Changing a minibinder against a bacterial HU protein

The target is an HU family DNA-binding protein from a Gammaproteobacteria bacterium: MKKTPSESPAGPVMRADIEQRFRNNLNMTVFGAKAMAAAILDIYCRHLVSGNTIEMRTVGKIESRYRTPRRHHLVTEGRTRMTPAHRVLRFSPSLKLRARMLEHHRENDAEEA

The starting design is a minibinder of 69 residues: HVRLRVYEEDGSLYLEKVKDSGEKVVLRIKDNKVFIYKNGELVYEVSASEDDPESVFKKAMDKFYDLIQ

This is the structural model for those sequences.
Amino acid sequence: MKKTPSESPAGPVMRADIEQRFRNNLNMTVFGAKAMAAAILDIYCRHLVSGNTIEMRTVGKIESRYRTPRRHHLVTEGRTRMTPAHRVLRFSPSLKLRARMLEHHRENDAEEA
Amino acid sequence: HVRLRVYEEDGSLYLEKVKDSGEKVVLRIKDNKVFIYKNGELVYEVSASEDDPESVFKKAMDKFYDLIQ
């Protein structure tokens, strides 16, 4: 019997996979799960664009950080240029996730031995 | 500094924000329903079982977003 997509993923997580999780774990209808996935992704985007942080318990956090304007000197032009302020995203894994990743690595090493 | 917390508990998905005022706003999702609480008091509840889920859930999320500003 074939395993569920969550047990042996070979490619990226698709939106349909998230929708299936909502159906299975939150007891939602097919159409409800589609609508909720869209709504949550929208909230993620709006919150991050506003410069805020999303913390996902046991997984990690996504931070929206400003980078301040930078000056740099263009030697060939004899001028100072400004890199404008801009926003970057950073993912920081939780300690729990890091521990799980380390445990998985040790299992693979033991199997190869 | 401002943090939105996302977690699952007992078959519900929660989105939680503690505002600078100390007020806690929580959105809970289960059973095709959305619940919004302020400091533990239910202030908004909708179900999309008989309605258009896209419109219902979008409105609920917009309400939540406004409350956490």

The site combines a helical surface with a strand edge. The target's helices and a connecting loop present nonpolar side chains, including F22, L26, M28, M36, I40 and I43, with R46 and H47 to one side. The binder meets this surface with its helix and its second and third strands, while its first strand makes backbone hydrogen bonds along target T53, E55 and R57.

All structures and outcomes here are computed predictions, and none has been tested by experiment. Each mutant is made from the running best, initially the starting design, and compared with it. Changes carry forward only when a mutant becomes the new running best.

The first mutant, E50D, shortens an acidic binder loop residue that has no steady contact with the target. Predicted affinity falls. The aspartate finds no steady partner either, so the contacts do not explain the loss.

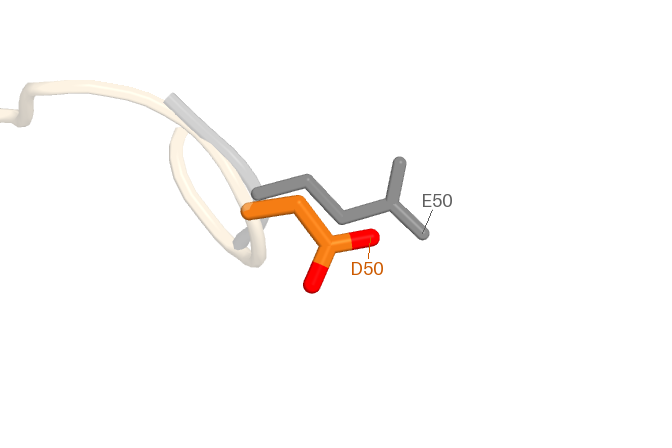
E50D, with the old side chain gray and the new one orange; target residues are blue in close-ups, but none is near enough to appear here. These views use one predicted model apiece and draw its polar contacts as dashes; a bond that most other predictions lack is treated as absent in the text.

The next mutant combines V6I, L13F and M61L. In the binder's first strand, V6 rests against target Y44 and M56; in the second, L13 touches target F22 and L26; and in the helix, M61 meets target M36, A39 and I43. The combination is predicted to be severely damaging, and the binder can no longer be placed reliably. All three side chains remain nonpolar, which suggests a problem of shape, though no single change can be blamed.

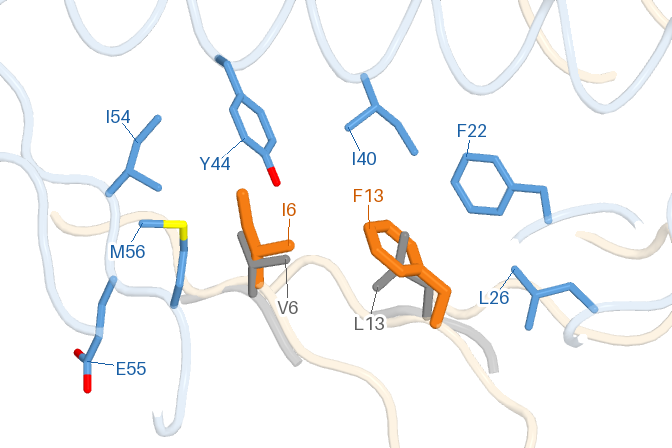
V6I and L13F among target F22, L26, I40, Y44 and M56.

S12P, P53I and Y65F come together. Binder S12, in the second strand, grazes target L26. In the binder's helix, P53 lies against target F31 and G32, while Y65 touches target I43 and R46 and hydrogen-bonds to S50. Predicted affinity falls sharply, with no dependable model of the complex. Proline may disturb the strand, isoleucine may crowd the target, and phenylalanine lacks tyrosine's hydroxyl; any of these could contribute.

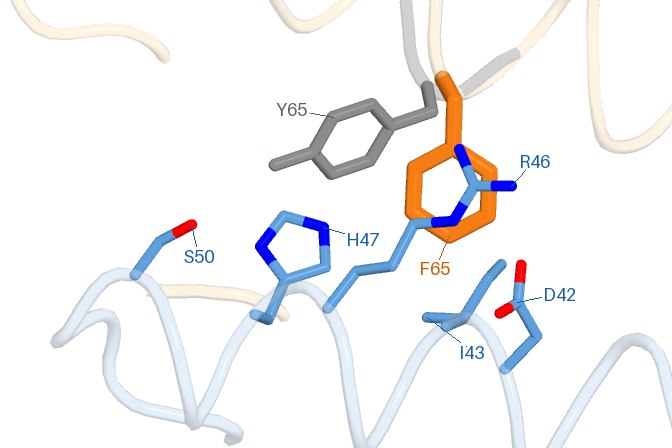
Y65F beside target I43, R46, H47 and S50.

V6L and L13V enlarge the binder residue facing target Y44 and M56 and shrink the one facing target F22 and L26. This mutant is predicted to bind far worse. Its placement is uncertain, so new contacts cannot be read. Overall composition is unchanged, suggesting that it matters where the nonpolar bulk sits.

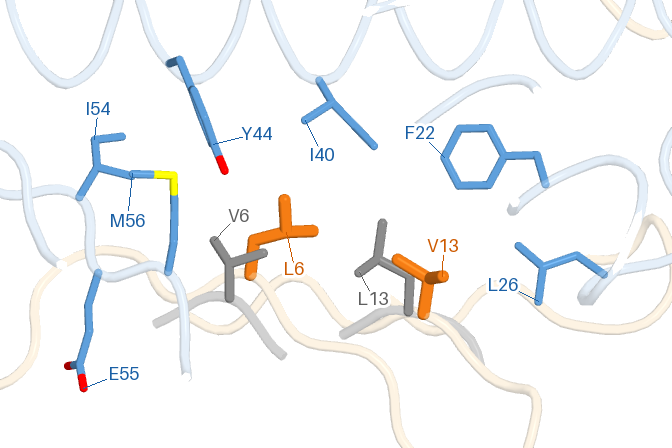
V6L and L13V with target F22, L26, I40, Y44 and M56.

F57K replaces a ring on the binder's helix that nestles among target M28, G32, A35 and M36. The change is computed to be strongly unfavorable, and no convincing bound arrangement remains. The target's small glycine and alanine leave room for a ring between the methionines, and lysine probably loses that fit while bringing a charge into nonpolar surroundings.

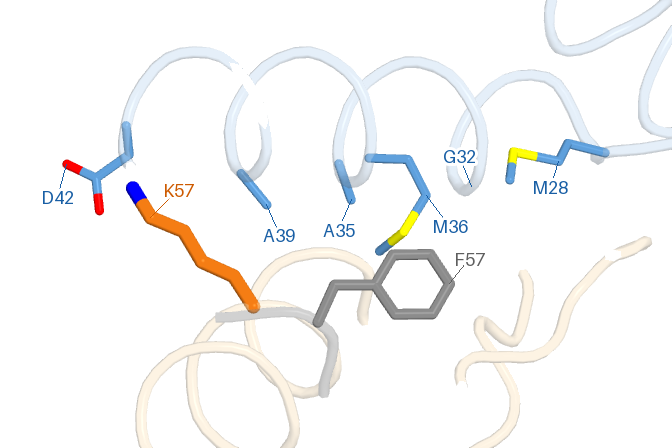
F57K facing target M28, G32, A35 and M36.

G11M and K30M alter the rim of the interface. Binder G11, in a loop, brushes target N25 and L26, and binder K30, in the third strand, just reaches that same leucine. Predicted affinity falls steeply, and the binder's position becomes uncertain. Such light contacts do not explain the loss; perhaps the loop needs a backbone shape that glycine adopts easily, but that change is not tested alone.

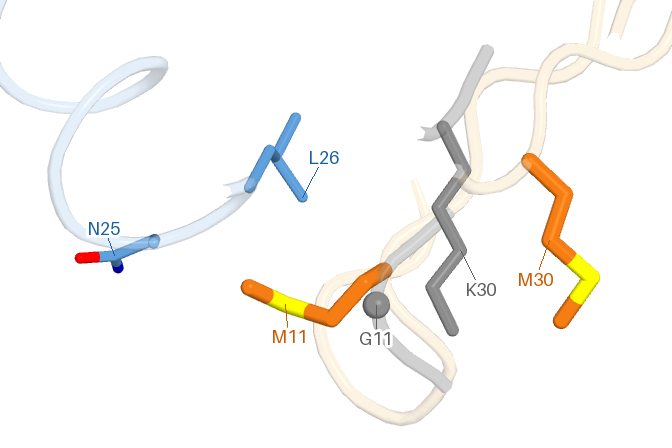
G11M and K30M near target N25 and L26.

R3P is paired with L13F. Binder R3, just before the first strand, forms a salt bridge with target E55 but also sits near the positive target K61; binder L13 touches target F22 and L26. The mutant is predicted to bind better and becomes the running best. P3 lies against target T53 and E55, and F13 keeps the leucine's partners while reaching target I40. Binder I29 loses touch with I40, and binder V2 gives up its contacts with target N52 and T53. Relief of charge repulsion and fuller nonpolar packing are both plausible reasons for the gain.

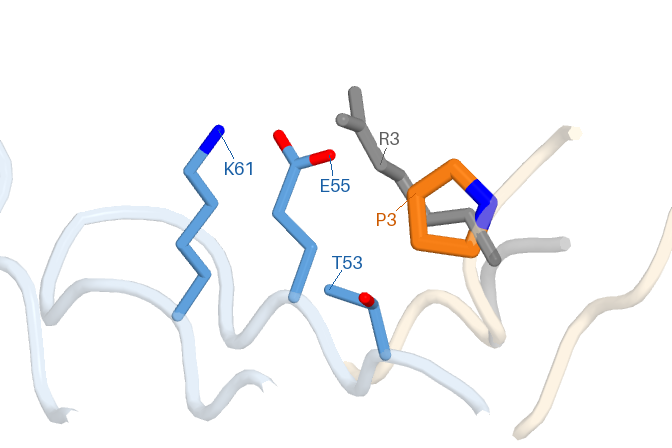
R3P beside target T53, E55 and K61.

P3R restores arginine in place of the proline touching target T53 and E55, while keeping binder F13. Predicted affinity falls, so proline stays. The salt bridge to target E55 and the contacts of binder V2 return, but so does the closeness to target K61. This comparison isolates a benefit of proline, which may come from avoiding that repulsion or from stiffening the entry to the strand.

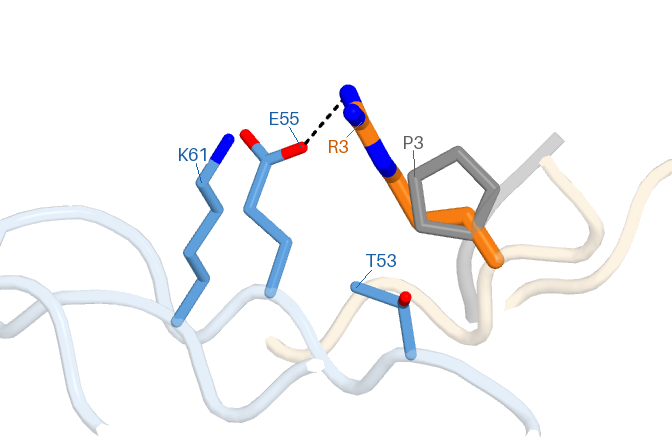
P3R with target T53, E55 and K61.

Another mutant carries R5L, E50D and P53A. Binder R5, in the first strand, forms a salt bridge with target E55, binder E50 has no steady partner, and binder P53 meets target F31 and G32. The set is predicted to be advantageous, and all three changes enter the running best. L5 rests against target E55, D50 hydrogen-bonds to target T29 and touches F31, and A53 only skims the target helix. Since E50D alone is unfavorable in the starting design, its effect may depend on context, with the smaller A53 perhaps letting the loop approach.

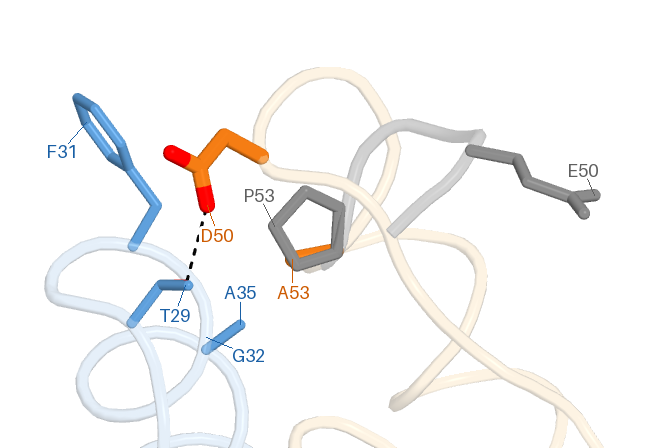
P53A and E50D near target T29, F31, G32 and A35.

V18I adds a carbon to a residue of the binder's second strand that has no lasting target contact. Predicted affinity is about the same, and the running best stands. Isoleucine also stays clear of the target, which probably accounts for the indifference.

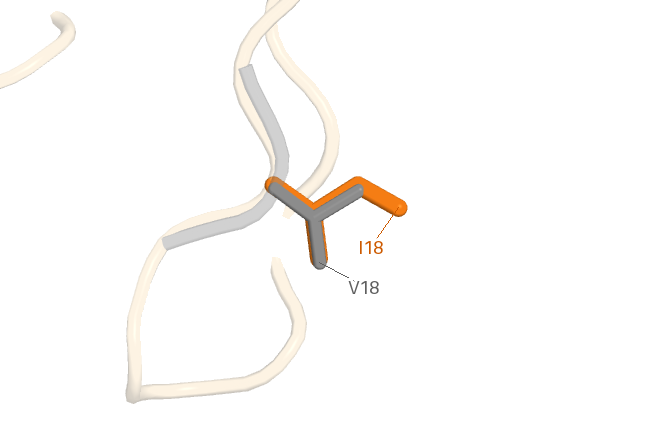
V18I, with no target residue close enough to draw.

E8W replaces a first-strand glutamate that, in the running best, forms a salt bridge with target R21 and a hydrogen bond with N25. The change is predicted to be tolerated, without a gain, and is not kept. Tryptophan spreads over target R21, F22, N25 and L26, and binder I29 also picks up L26. The added packing may roughly repay the lost polar bonds.

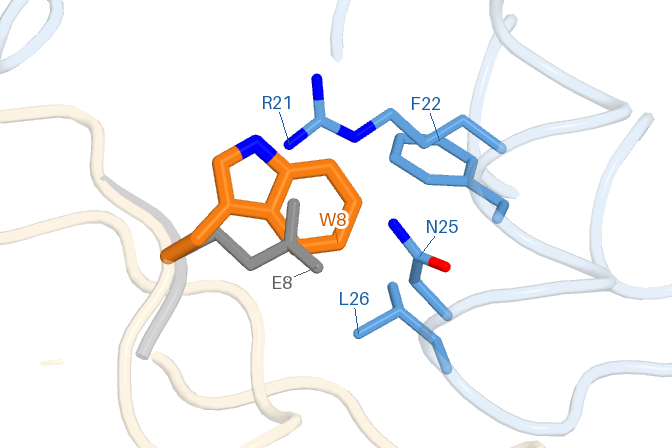
E8W against target R21, F22, N25 and L26.

L4I, V6L and Y65W are made together. Binder L4 touches target H47 and I54, binder V6 touches target Y44 and M56, and binder Y65 meets target I43, R46 and S50. The mutant is predicted to bind much worse. The strand keeps its backbone hydrogen bonds and L6 keeps valine's partners, but I4 loses target I54. W65 trades the hydrogen bond to target S50 for contact with H47, and binder L5 gains target R57. V6L has now appeared in two large losses, making it a suspect without proving it responsible.

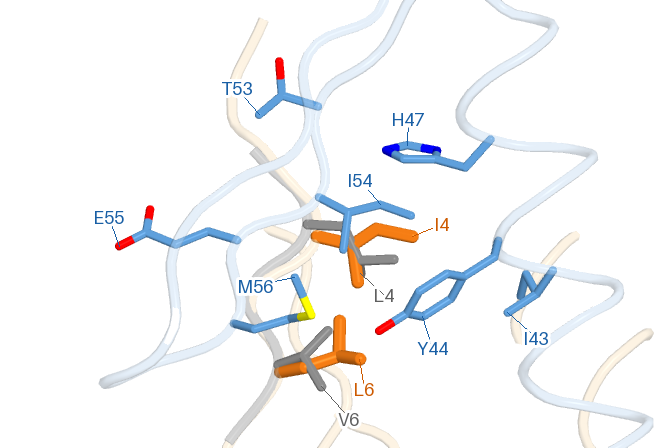
V6L and L4I along target Y44, H47, I54, E55 and M56.

Y7M changes the first-strand tyrosine that lies against target R57. Predicted affinity falls a long way. The binder is modelled in a different orientation, with M7 touching target L26, M28 and M36. An aromatic ring offers arginine a flat surface, so tyrosine may help hold the strand in its original place.

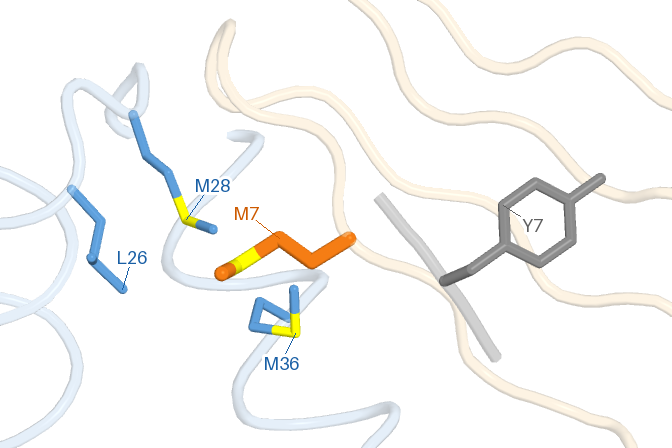
Y7M with target L26, M28 and M36, the old binder laid onto the new pose.

L5E puts an acid at the first-strand position resting on target E55. The change is computed to be roughly neutral, and leucine stays. E5 still touches target E55 and adds a salt bridge to R57, whose benefit may be offset by the neighboring negative charge or by competition from water.

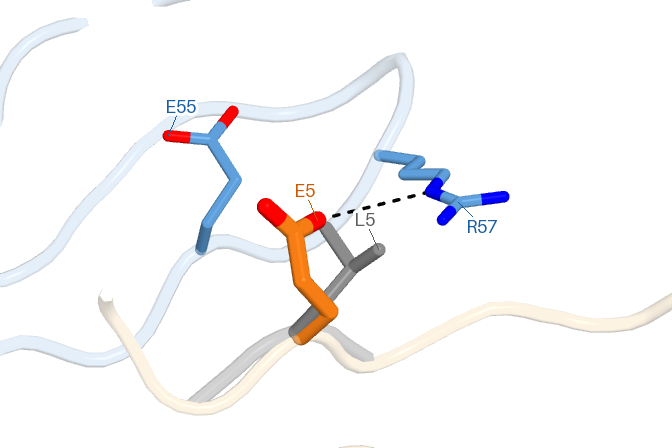
L5E beside target E55 and R57.

H1E and L5R change the binder's first residue, which has no steady partner, and the same leucine beside target E55. Predicted affinity hardly moves, and neither is kept. E1 remains free, while R5 recovers its salt bridge with target E55. Position 5 thus seems permissive, hinting that the earlier gain involving R5L owes more to the accompanying changes at 50 and 53.

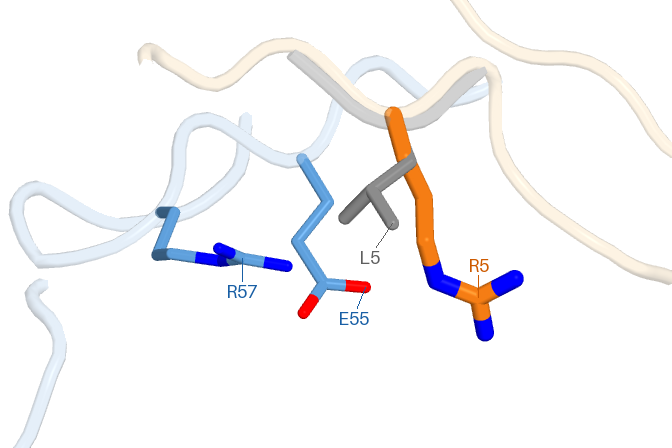
L5R beside target E55 and R57.

L15K replaces a second-strand leucine in glancing contact with target I43. It is predicted to be highly damaging, leaving no trustworthy placement of the binder. So faint a contact hardly explains the result. Leucine may instead support the binder's own core at the edge of the interface, where a charge would be costly to bury.

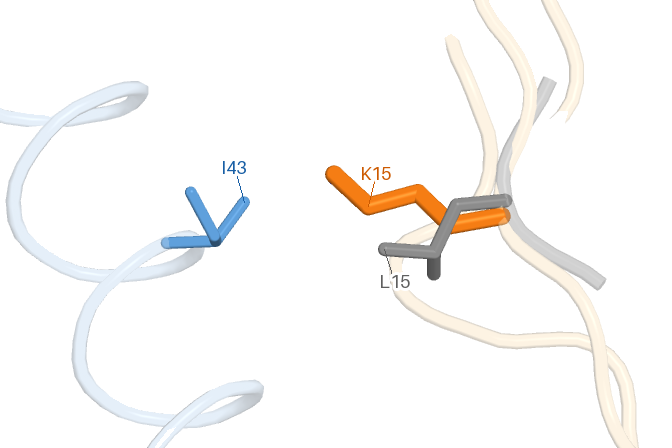
L15K near target I43, with the mutant laid onto the earlier design's pose.

L27A trims a residue in the binder's third strand that makes no steady target contact. Predicted affinity rises, and this mutant becomes the running best. Alanine has no steady contact either, but binder Y65 now lies against target H47 and hydrogen-bonds to the backbone of R46 and H47. The effect is probably indirect: less bulk within the binder may let its helix settle differently on the target.

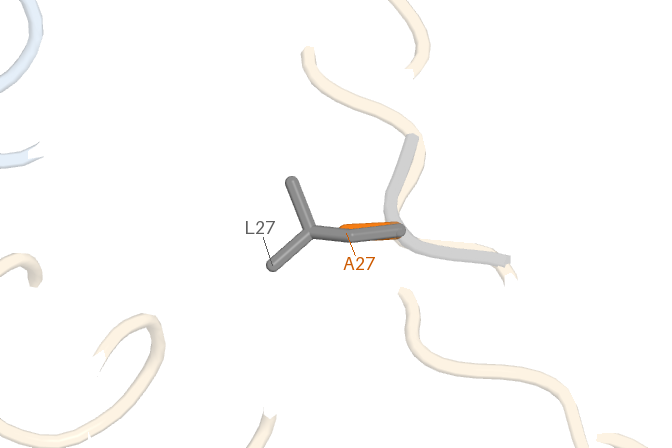
L27A, with no target residue near enough to be shown.

S21T, M61I and D62N form the next mutant. Binder S21 is a loop residue without a steady partner. On the helix, M61 touches target M36, A39 and I43, and D62 forms a salt bridge with target R46 close to the negative D42. The set is predicted to be tolerated but no better, and is not carried forward. I61 keeps methionine's partners, N62 hydrogen-bonds to target R46, and T21 stays free. Binder F64 gains target I43, while Y65 loses its bond to the R46 backbone. Removing a repulsion along with a salt bridge may leave little net effect.

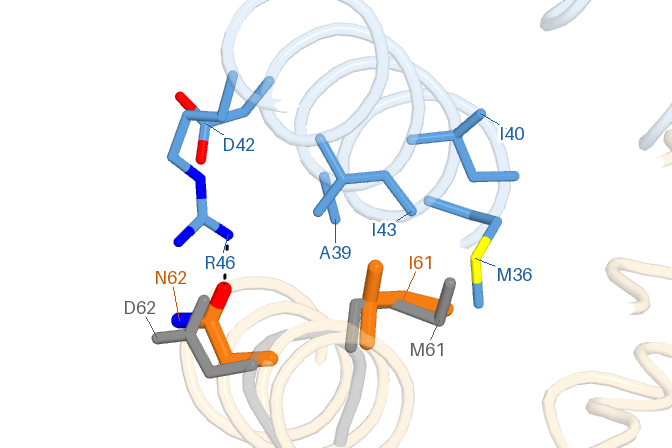
M61I and D62N facing target M36, A39, D42, I43 and R46.

E8M replaces the binder glutamate that pairs with target R21, hydrogen-bonds to N25 and touches L26. The mutant is predicted to bind about as well, so glutamate remains. Methionine touches only target N25, suggesting that the polar bonds here bring little net benefit.

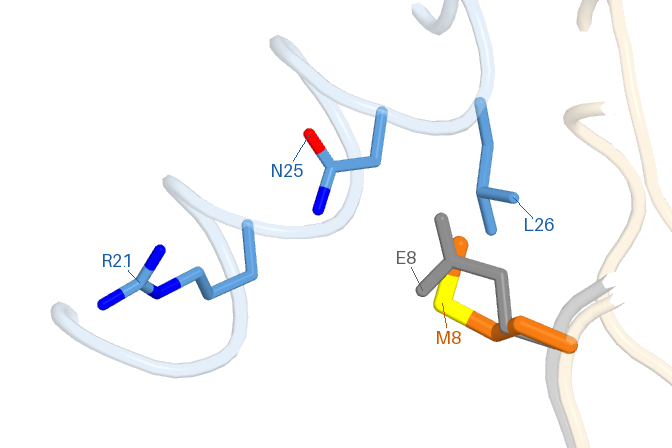
E8M near target R21, N25 and L26.

The best design overall carries R3P, R5L, L13F, L27A, E50D and P53A. Its interface is modelled with confidence, and it is predicted to bind far better than the starting design.

Its sequence is: HVPLLVYEEDGSFYLEKVKDSGEKVVARIKDNKVFIYKNGELVYEVSASDDDAESVFKKAMDKFYDLIQ

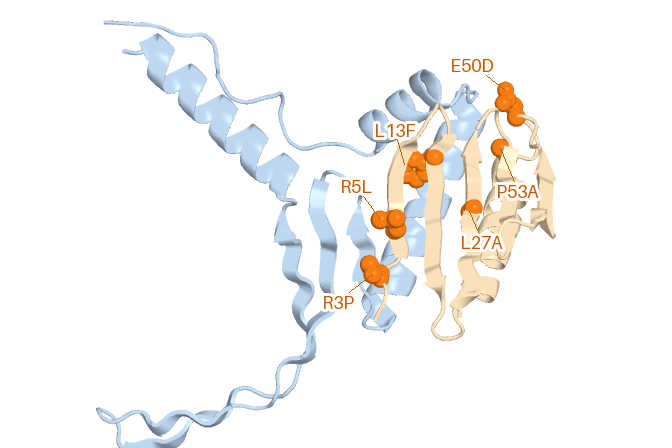
The whole final complex, with the target pale blue, the binder pale orange and the side chains that differ from the start shown as orange spheres.

Against this target, the predictions favor a binder that pairs a strand with the target's edge and covers the nonpolar helical surface beside it. Binder L4 and V6 supply the backbone pairing, with proline preferred to arginine at position 3 and tyrosine to methionine at 7. The helical surface calls for an aromatic F57, supported by nonpolar side chains at 13, 29 and 61, with Y65 offering a ring and a hydroxyl near target R46 and H47. Polar binder residues D31, N32 and D50 meet the target loop around N27 and T29, although D50 is favored only in a combination that includes A53. Away from the interface, a small residue is preferred at binder position 27.

Binder positions 5 and 8 accept varied chemistry, and extra contacts there bring no clear rise in predicted affinity. The predictions argue against lysine at binder positions 15 and 57 and, less certainly because the changes come in groups, against enlarging V6, replacing G11 or Y65, or putting proline in the second strand.